Designing a helical minibinder against a Desulfuromonadales metallopeptidase family protein

A histidine sits on a helix of the target, a metallopeptidase family protein from Desulfuromonadales, amid a surface rich in glutamates and broken by hydrophobic loop residues. Our 73-residue minibinder lies across this site. Everything said here about binding comes from computed assessments of predicted structures, with neither structures nor outcomes measured.

Target sequence: MVKRRSFEERIEEVVSGLPEEYAGRLDNLVFIVEERPDAEKLAALGFDAPEELLGYYDGIPLTERTHDQVSYGPDRIYLFRRAIEEESKVSGLPLQRVIRETMWHEIAHYFGFSEEEMDPIEAQWLGGE

Starting binder sequence: NKIKKIIFYILWRAKRRLVRAFPGLSEEEIKAFIKKVRKVVEKMTEEELKRMLSKLYNKVSLEYLLDIVEKNQ

Predicted structure:
Amino acid sequence: MVKRRSFEERIEEVVSGLPEEYAGRLDNLVFIVEERPDAEKLAALGFDAPEELLGYYDGIPLTERTHDQVSYGPDRIYLFRRAIEEESKVSGLPLQRVIRETMWHEIAHYFGFSEEEMDPIEAQWLGGE
Amino acid sequence: NKIKKIIFYILWRAKRRLVRAFPGLSEEEIKAFIKKVRKVVEKMTEEELKRMLSKLYNKVSLEYLLDIVEKNQ
């Protein structure tokens, strides 16, 4: 019997698909699924519509942390279900791929990778599957 | 810089849609092109960034992005 995977199960698949050296470094990071970003978050980031923001890393990247900036709670990556589903629809790509690309983009920010480093890092992460 | 981060996010999102819109270009070609756009954005002044963001809100177009790369390289 084939069961439809939940959004949360798909997130877990993406995390488990990361190369071991990166997957083990996500200890203080949580993924939070919301239907859409709140209006305050959209306005603060300069977007007009909820479909424009698929995910968002809220924290201080690991490479920018100092010893006295120890967090008292985990950093958060938000994933916005409606925007991700819409992106899958308009792009024609599978939902799992859009979730993966969105999560990898925010995880890369968590690790402190620049936008220039994103494409090489994504290629490395695909090879680790 | 907040405006630069928004522009980078829009460009990252646009890669998927550009691949679909221009089937004669490979995904790698579009990625390389977006990388060139990002390099130009890294060097923009605050006023240039505001102007670019305003145009991107109307619609991301390959023609506009080509113009950005050509005039700065």

The binder's first helix supplies most of the starting interface, reaching the histidine, target H105, and the loops around target F47 and V90. Its second and third helices add further contacts. Each step mutates the baseline, meaning the best design so far.

Step 1, W12R+R16T+K31R, is expected to reduce affinity sharply, so the starting design remains the baseline. There, binder W12 rests against target E101, T102 and H105, binder R16 lies on target L93 and forms salt bridges with E87 and E101, and binder K31 meets target D119. The mutant cannot be placed reliably on the target. Losing the broad tryptophan ring is a plausible cause, but the mutations cannot be separated.

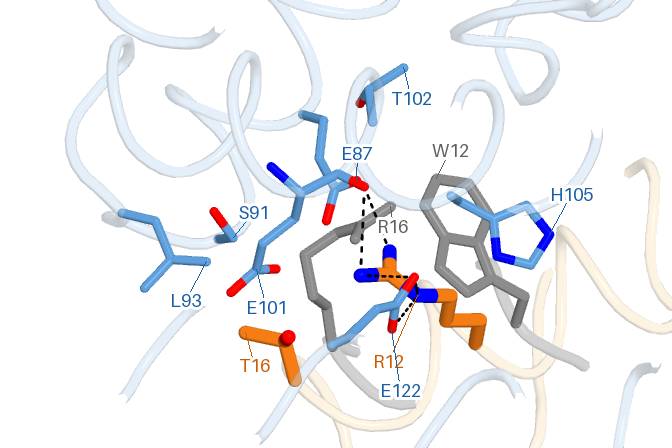
W12R and R16T, with old side chains in gray, new ones in orange, and target residues including E87, E101 and H105 in blue. Only one of the repeated predictions is pictured each time, with dashes for its possible hydrogen bonds; the description keeps to bonds found in a majority of the models.

Step 2 makes R13L in the first helix, which is expected to reduce affinity and is dropped. The arginine hydrogen-bonds to the backbone of target E52. Leucine lies against target E52 and L54, but its side chain cannot donate a hydrogen bond, and the added hydrophobic contact apparently does not compensate.

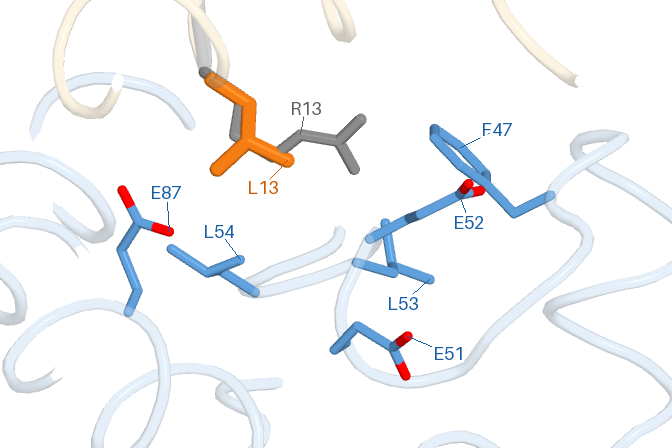
R13L beside target E52, L53 and L54.

In step 3, K2Q+F8Y is expected to enhance affinity, and both mutations enter the baseline. Binder K2 hydrogen-bonds to the backbone of target A44, whereas the glutamine only grazes target A44 and L45. At binder position 8, either ring leans on target E115. These contacts do not explain the gain or show which mutation supplies it.

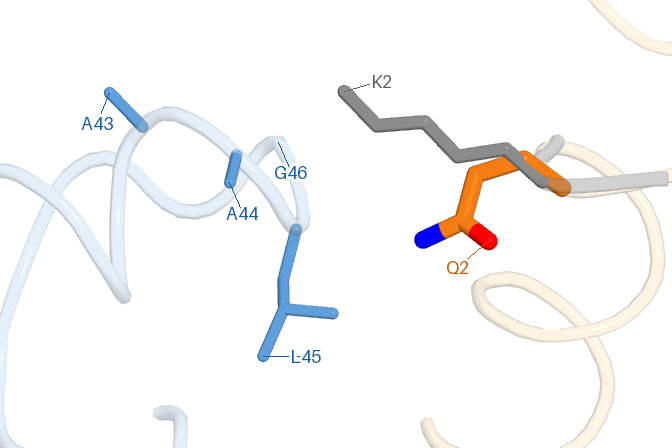
K2Q near target A44, L45 and G46.

Step 4 tries R13K+R16S. A large reduction in affinity is expected, and the baseline stands. Lysine preserves the hydrogen bond to the backbone of target E52 and adds contact with target L54 and E87. Serine, however, gives up the salt bridges to target E87 and E101 and scarcely reaches target L93. The shortened side chain at binder position 16 is the likelier problem, although it is not tested alone.

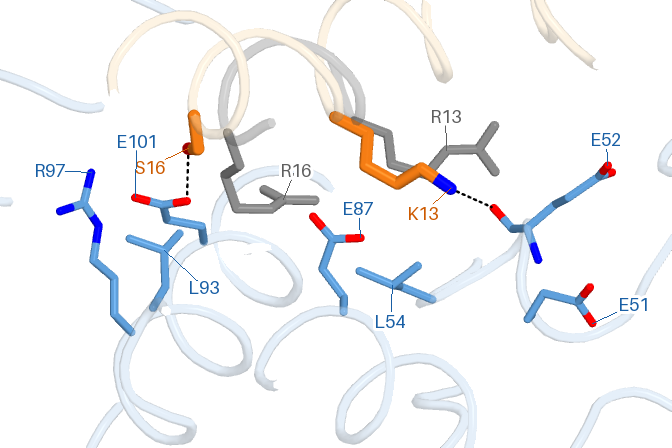
R13K and R16S among target E52, E87, L93 and E101.

Step 5, V19Y+R20K+R38Y, is expected to enhance affinity and becomes the baseline. Binder Y19 brushes target L93 and R97, where valine has no consistent contact. Binder K20 retains the arginine's contact with target S91 and its hydrogen bond to the V90 backbone, but loses that to the K89 backbone. On the binder's second helix, Y38 trades salt bridges with target E116 and D119 for a light touch on E115 and E116. The source of the gain is unclear from these contacts.

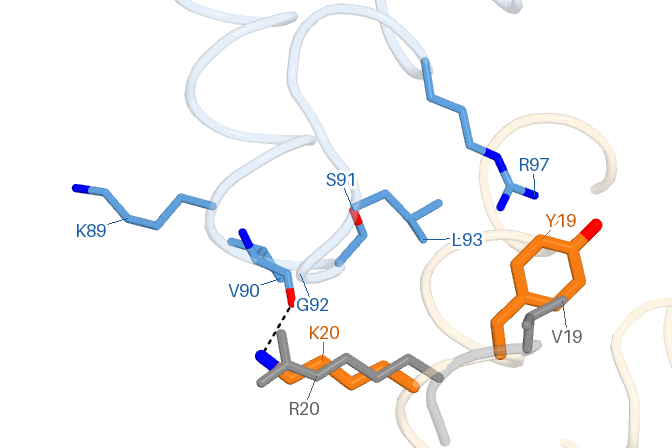
R20K and V19Y near target V90, S91, L93 and R97.

With D67E in step 6, expected affinity is essentially unchanged, and the mutation is not kept. This fourth-helix position has no stable contact with the target as either residue, and the swap preserves its negative charge.

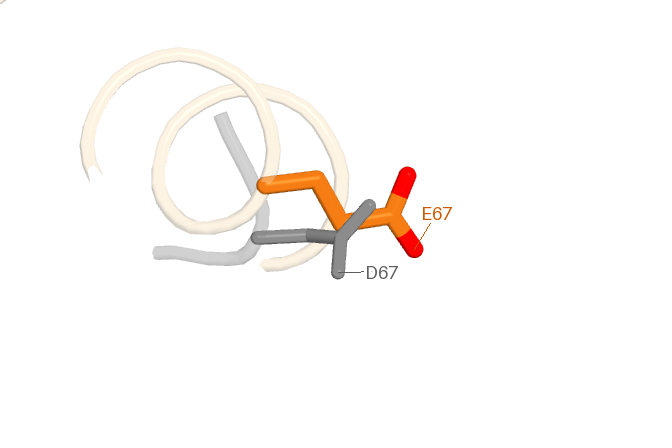
D67E, with no target residue near enough to be drawn.

Step 7 combines Y9V+W12R+K39P, which is expected to reduce affinity greatly and is discarded. Binder Y9 normally nestles against target F47, L53 and H105 and hydrogen-bonds to the L54 backbone, while binder W12 covers the target helix around H105 and binder K39 just reaches target E116. No dependable binding arrangement emerges for the mutant. Removing both rings could account for this, and proline may also distort the second helix.

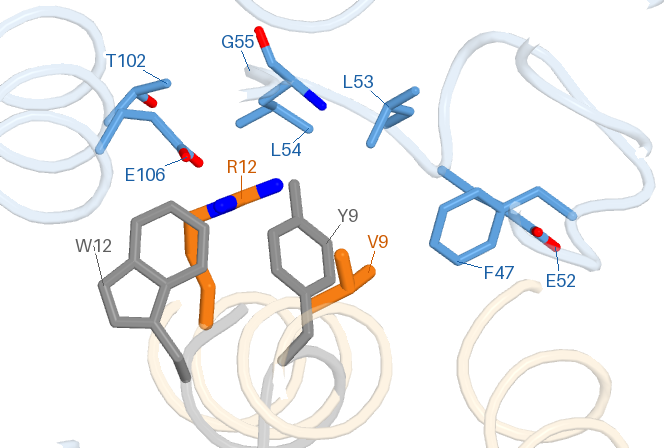
Y9V and W12R with target F47, L53, L54 and T102.

Step 8 introduces I6F, and affinity is expected to fall steeply, so isoleucine stays. It sits against target L45 and F47, of which phenylalanine keeps only F47. Binder Y9, a helical turn away, also loses target F47 while gaining contacts with L54 and G55. The bulkier ring seems to displace its neighbor, showing how one hydrophobic residue can be a poor substitute for another.

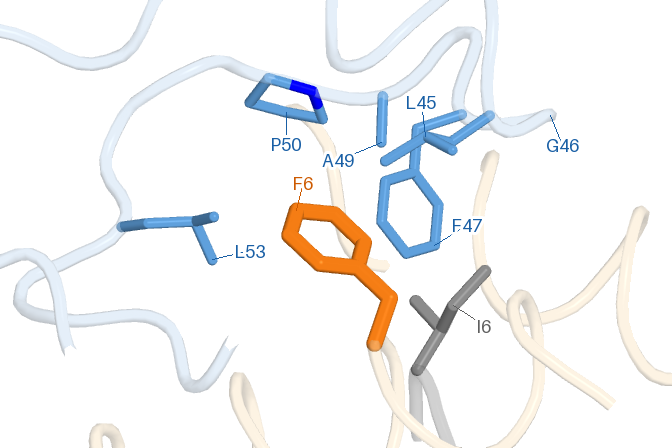
I6F beside target L45, G46 and F47.

In step 9, R13Y+K31M is expected to reduce affinity severely, leaving the baseline as it is. The mutations remove the arginine that bonds to the backbone of target E52 and a lysine that now only skims target D119. The mutant's placement is too uncertain to read contacts from. Both changes remove positive charge facing an acidic surface, which may contribute.

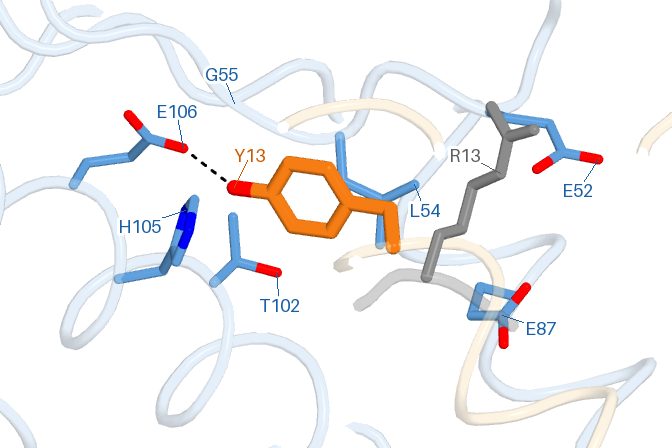
R13Y with target E52, L54 and E87.

Step 10 makes Y9D+Y19I. The pair is expected to reduce affinity drastically and is set aside. Again the prediction settles on no trustworthy arrangement. Binder Y19 has only glancing contact with target L93 and R97, so suspicion falls mainly on binder position 9, where a short, charged aspartate is a poor replacement for a ring lying against target F47, L53 and H105.

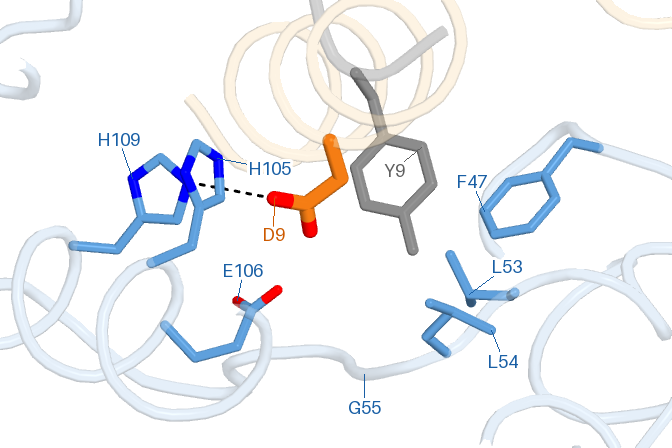
Y9D among target F47, L53, H105 and E106.

For step 11, R13N+R16Y, the expected reduction in affinity is large, and neither mutation is retained. Asparagine maintains the hydrogen bond to the backbone of target E52. Tyrosine contacts target L54, E87 and L93 and hydrogen-bonds to E101, but cannot reproduce the arginine's salt bridges. Elsewhere, binder K15 and R17 lose their salt bridges to target D119 and E87, respectively, and binder Y9 exchanges its bond to target L54 for other partners. The pair seems to disturb the seating of the first helix.

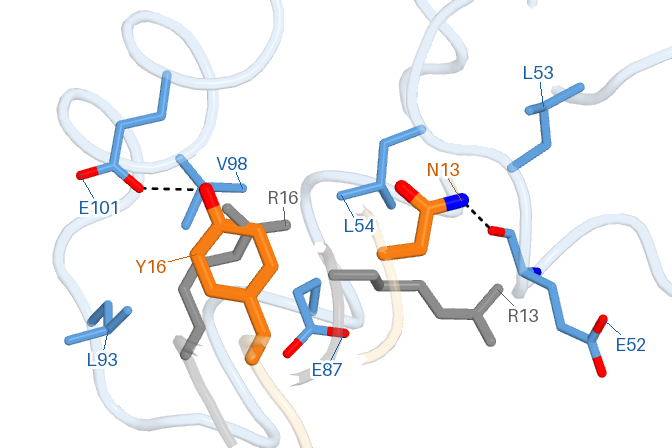
R16Y and R13N near target E52, E87, L93 and E101.

Step 12 places Y57K in the third helix; it is expected to enhance affinity and joins the baseline. The tyrosine rests on target G46 and F47 and hydrogen-bonds to the G46 backbone. Lysine keeps that bond and adds a salt bridge with target D48. Pairing with this acidic loop residue is probably worth more than the ring's packing. Meanwhile binder I6 shifts from target L45 to G46, and binder I10 loses contact with target F47.

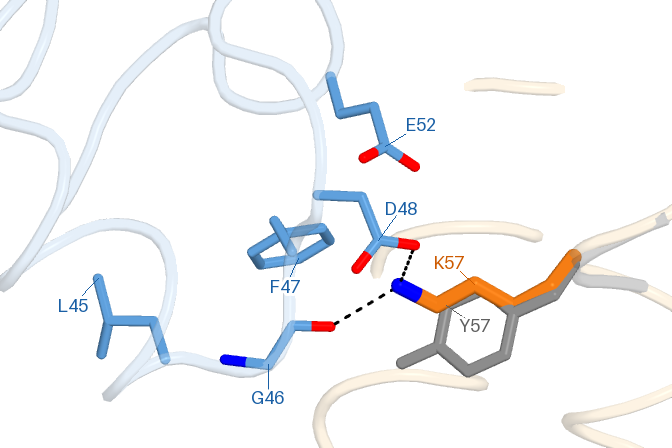
Y57K beside target G46, F47 and D48.

Step 13, R16L+N58E, is expected to leave affinity about the same and is not carried forward. Leucine forfeits the salt bridges with target E87 and E101 but lies against L93 and E101, while binder R13 picks up a salt bridge to target E87. Binder position 58 makes no lasting contact either way. This suggests that the charge at binder position 16 is dispensable when its hydrophobic contact survives and a neighbor compensates.

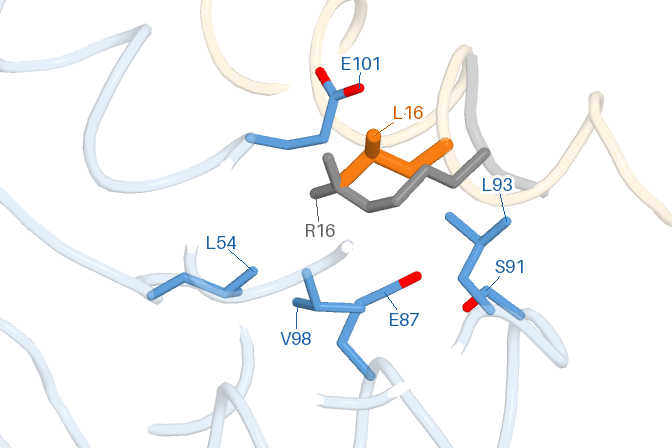
R16L among target E87, L93 and E101.

Step 14 brings F22Y+K35A, which is expected to enhance affinity, and the baseline takes both. Binder position 22 lies in a loop and has no regular target contact with either ring. On the second helix, alanine removes a lysine's faint contact with target E116. The interface contacts offer no explanation for this improvement.

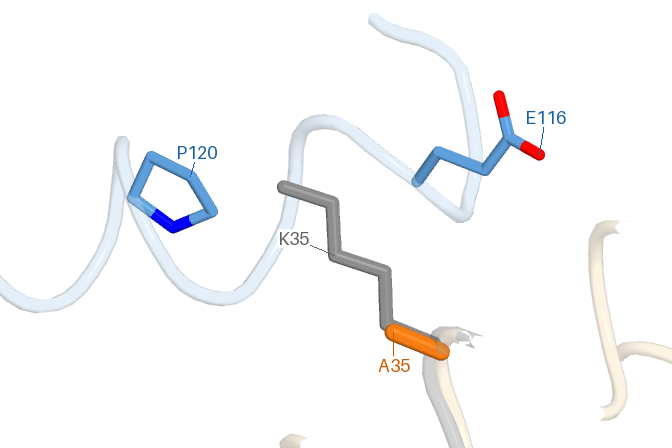
K35A near target E116 and P120.

In step 15, Y9W+K15R+Y19F is expected to reduce affinity substantially and is rejected. Tryptophan keeps contact with target F47, L53 and H105 and spreads onto L54, G55 and E106, but hydrogen-bonds to the backbone of E52 instead of L54. Binder R15 preserves the salt bridge with target D119, and binder F19 loses the light contact with target L93 and R97. The larger ring may fit awkwardly, though its effect is not isolated. Wider contact need not mean better predicted binding.

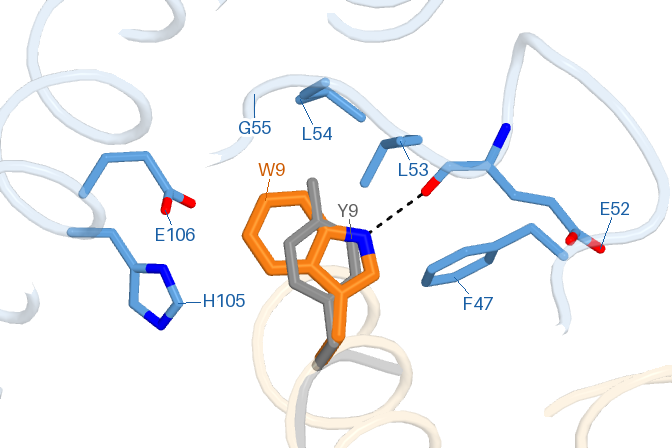
Y9W with target F47, E52, L54 and H105.

Step 16 tests Y9E. Reduced affinity is expected, so the tyrosine remains. Glutamate still touches target F47 but loses L53, H105 and the hydrogen bond to the L54 backbone. It also brings a negative charge close to target E106 and E115, so repulsion probably adds to the cost of the missing ring.

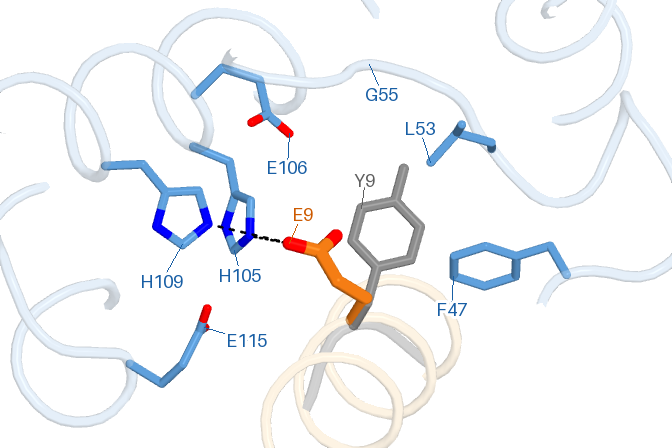
Y9E near target F47, H105, E106 and E115.

Q2E, in step 17, makes no appreciable difference to expected affinity and is not adopted. In the current baseline, binder Q2 hydrogen-bonds to the backbone of target L45, whereas glutamate finds no persistent partner. A bond so near the end of the binder chain apparently contributes little.

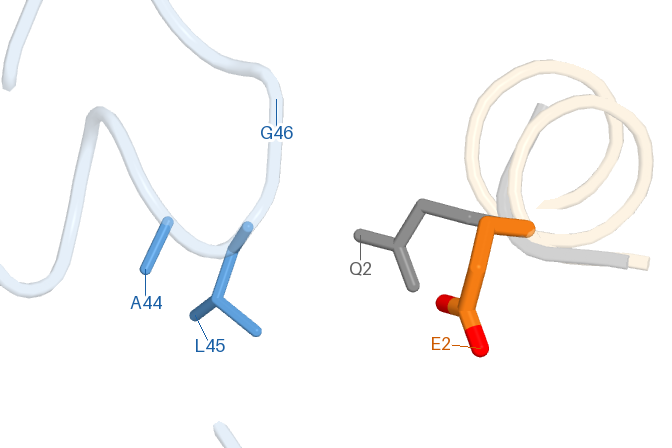
Q2E beside target A44, L45 and G46.

Step 18 pairs R13Y+R16N, which is expected to reduce affinity strongly, and the baseline holds. Tyrosine leaves the backbone of target E52 to lie against L54 and T102. Asparagine touches target L93 and hydrogen-bonds to E101, without the former salt bridges. Binder Y9 also loses target H105, and binder W12 moves from target E101 and T102 to M118. The damage may therefore come partly from unseating these neighboring rings.

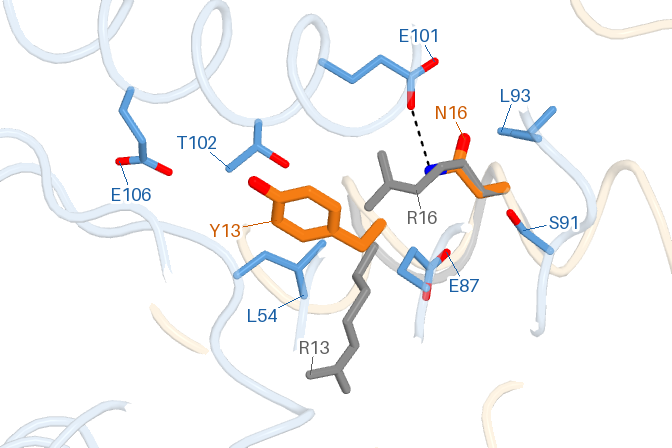
R16N and R13Y among target L54, L93, E101 and T102.

Step 19 makes Y9V, which is expected to reduce affinity and is not kept. Valine holds on to target F47 but loses L53, H105 and the hydrogen bond to the L54 backbone, although binder W12 gains contact with target L54. Since valine adds no charge, the result suggests that the tyrosine's reach and hydrogen bonding matter in their own right.

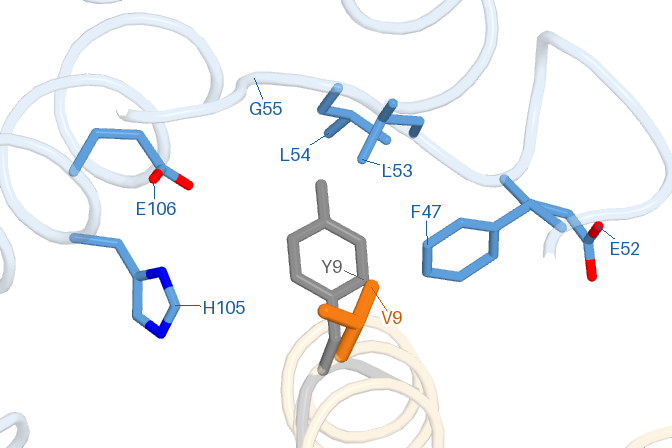
Y9V with target F47, L53, L54 and H105.

The best design overall is the baseline from step 14, carrying K2Q+F8Y+V19Y+R20K+F22Y+K35A+R38Y+Y57K. Together these mutations are expected to enhance affinity greatly over the start, and the interface is predicted with confidence.

Final binder sequence: NQIKKIIYYILWRAKRRLYKAYPGLSEEEIKAFIAKVYKVVEKMTEEELKRMLSKLKNKVSLEYLLDIVEKNQ

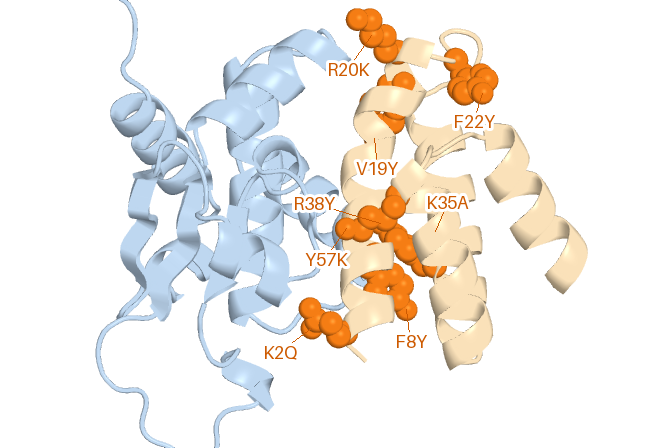
The whole final complex, with the target in pale blue, the binder in pale orange and side chains that differ from the start as orange spheres.

The predictions favor a binder whose first helix presents a closely fitted hydrophobic center. Binder I6 meets target F47, binder Y9 spans target F47, L53 and H105 while bonding to the L54 backbone, and binder W12 covers target E101, T102 and H105. Single mutations support isoleucine at 6 and tyrosine at 9; the case for tryptophan at 12 rests on its contacts and on combined mutations.

Around that center, the predictions favor long, positively charged side chains that reach acids or backbone oxygens. Binder R13 bonds to target E52, and binder K57, the only improvement traced to a single mutation, engages target G46 and D48. Binder K15 and R17 pair with target D119 and E87, respectively. Binder position 16 suits arginine, with leucine apparently tolerated against target L93. Tyrosines at binder positions 8, 19, 22 and 38 belong to favorable combinations, but none can be credited alone.

The changes to avoid in the binder, by these predictions, are phenylalanine at 6, small or acidic residues at 9, and leucine at 13. Combinations that put tryptophan at 9, arginine at 12 or tyrosine at 13, or that replace R13 and R16 together, are also strongly disfavored.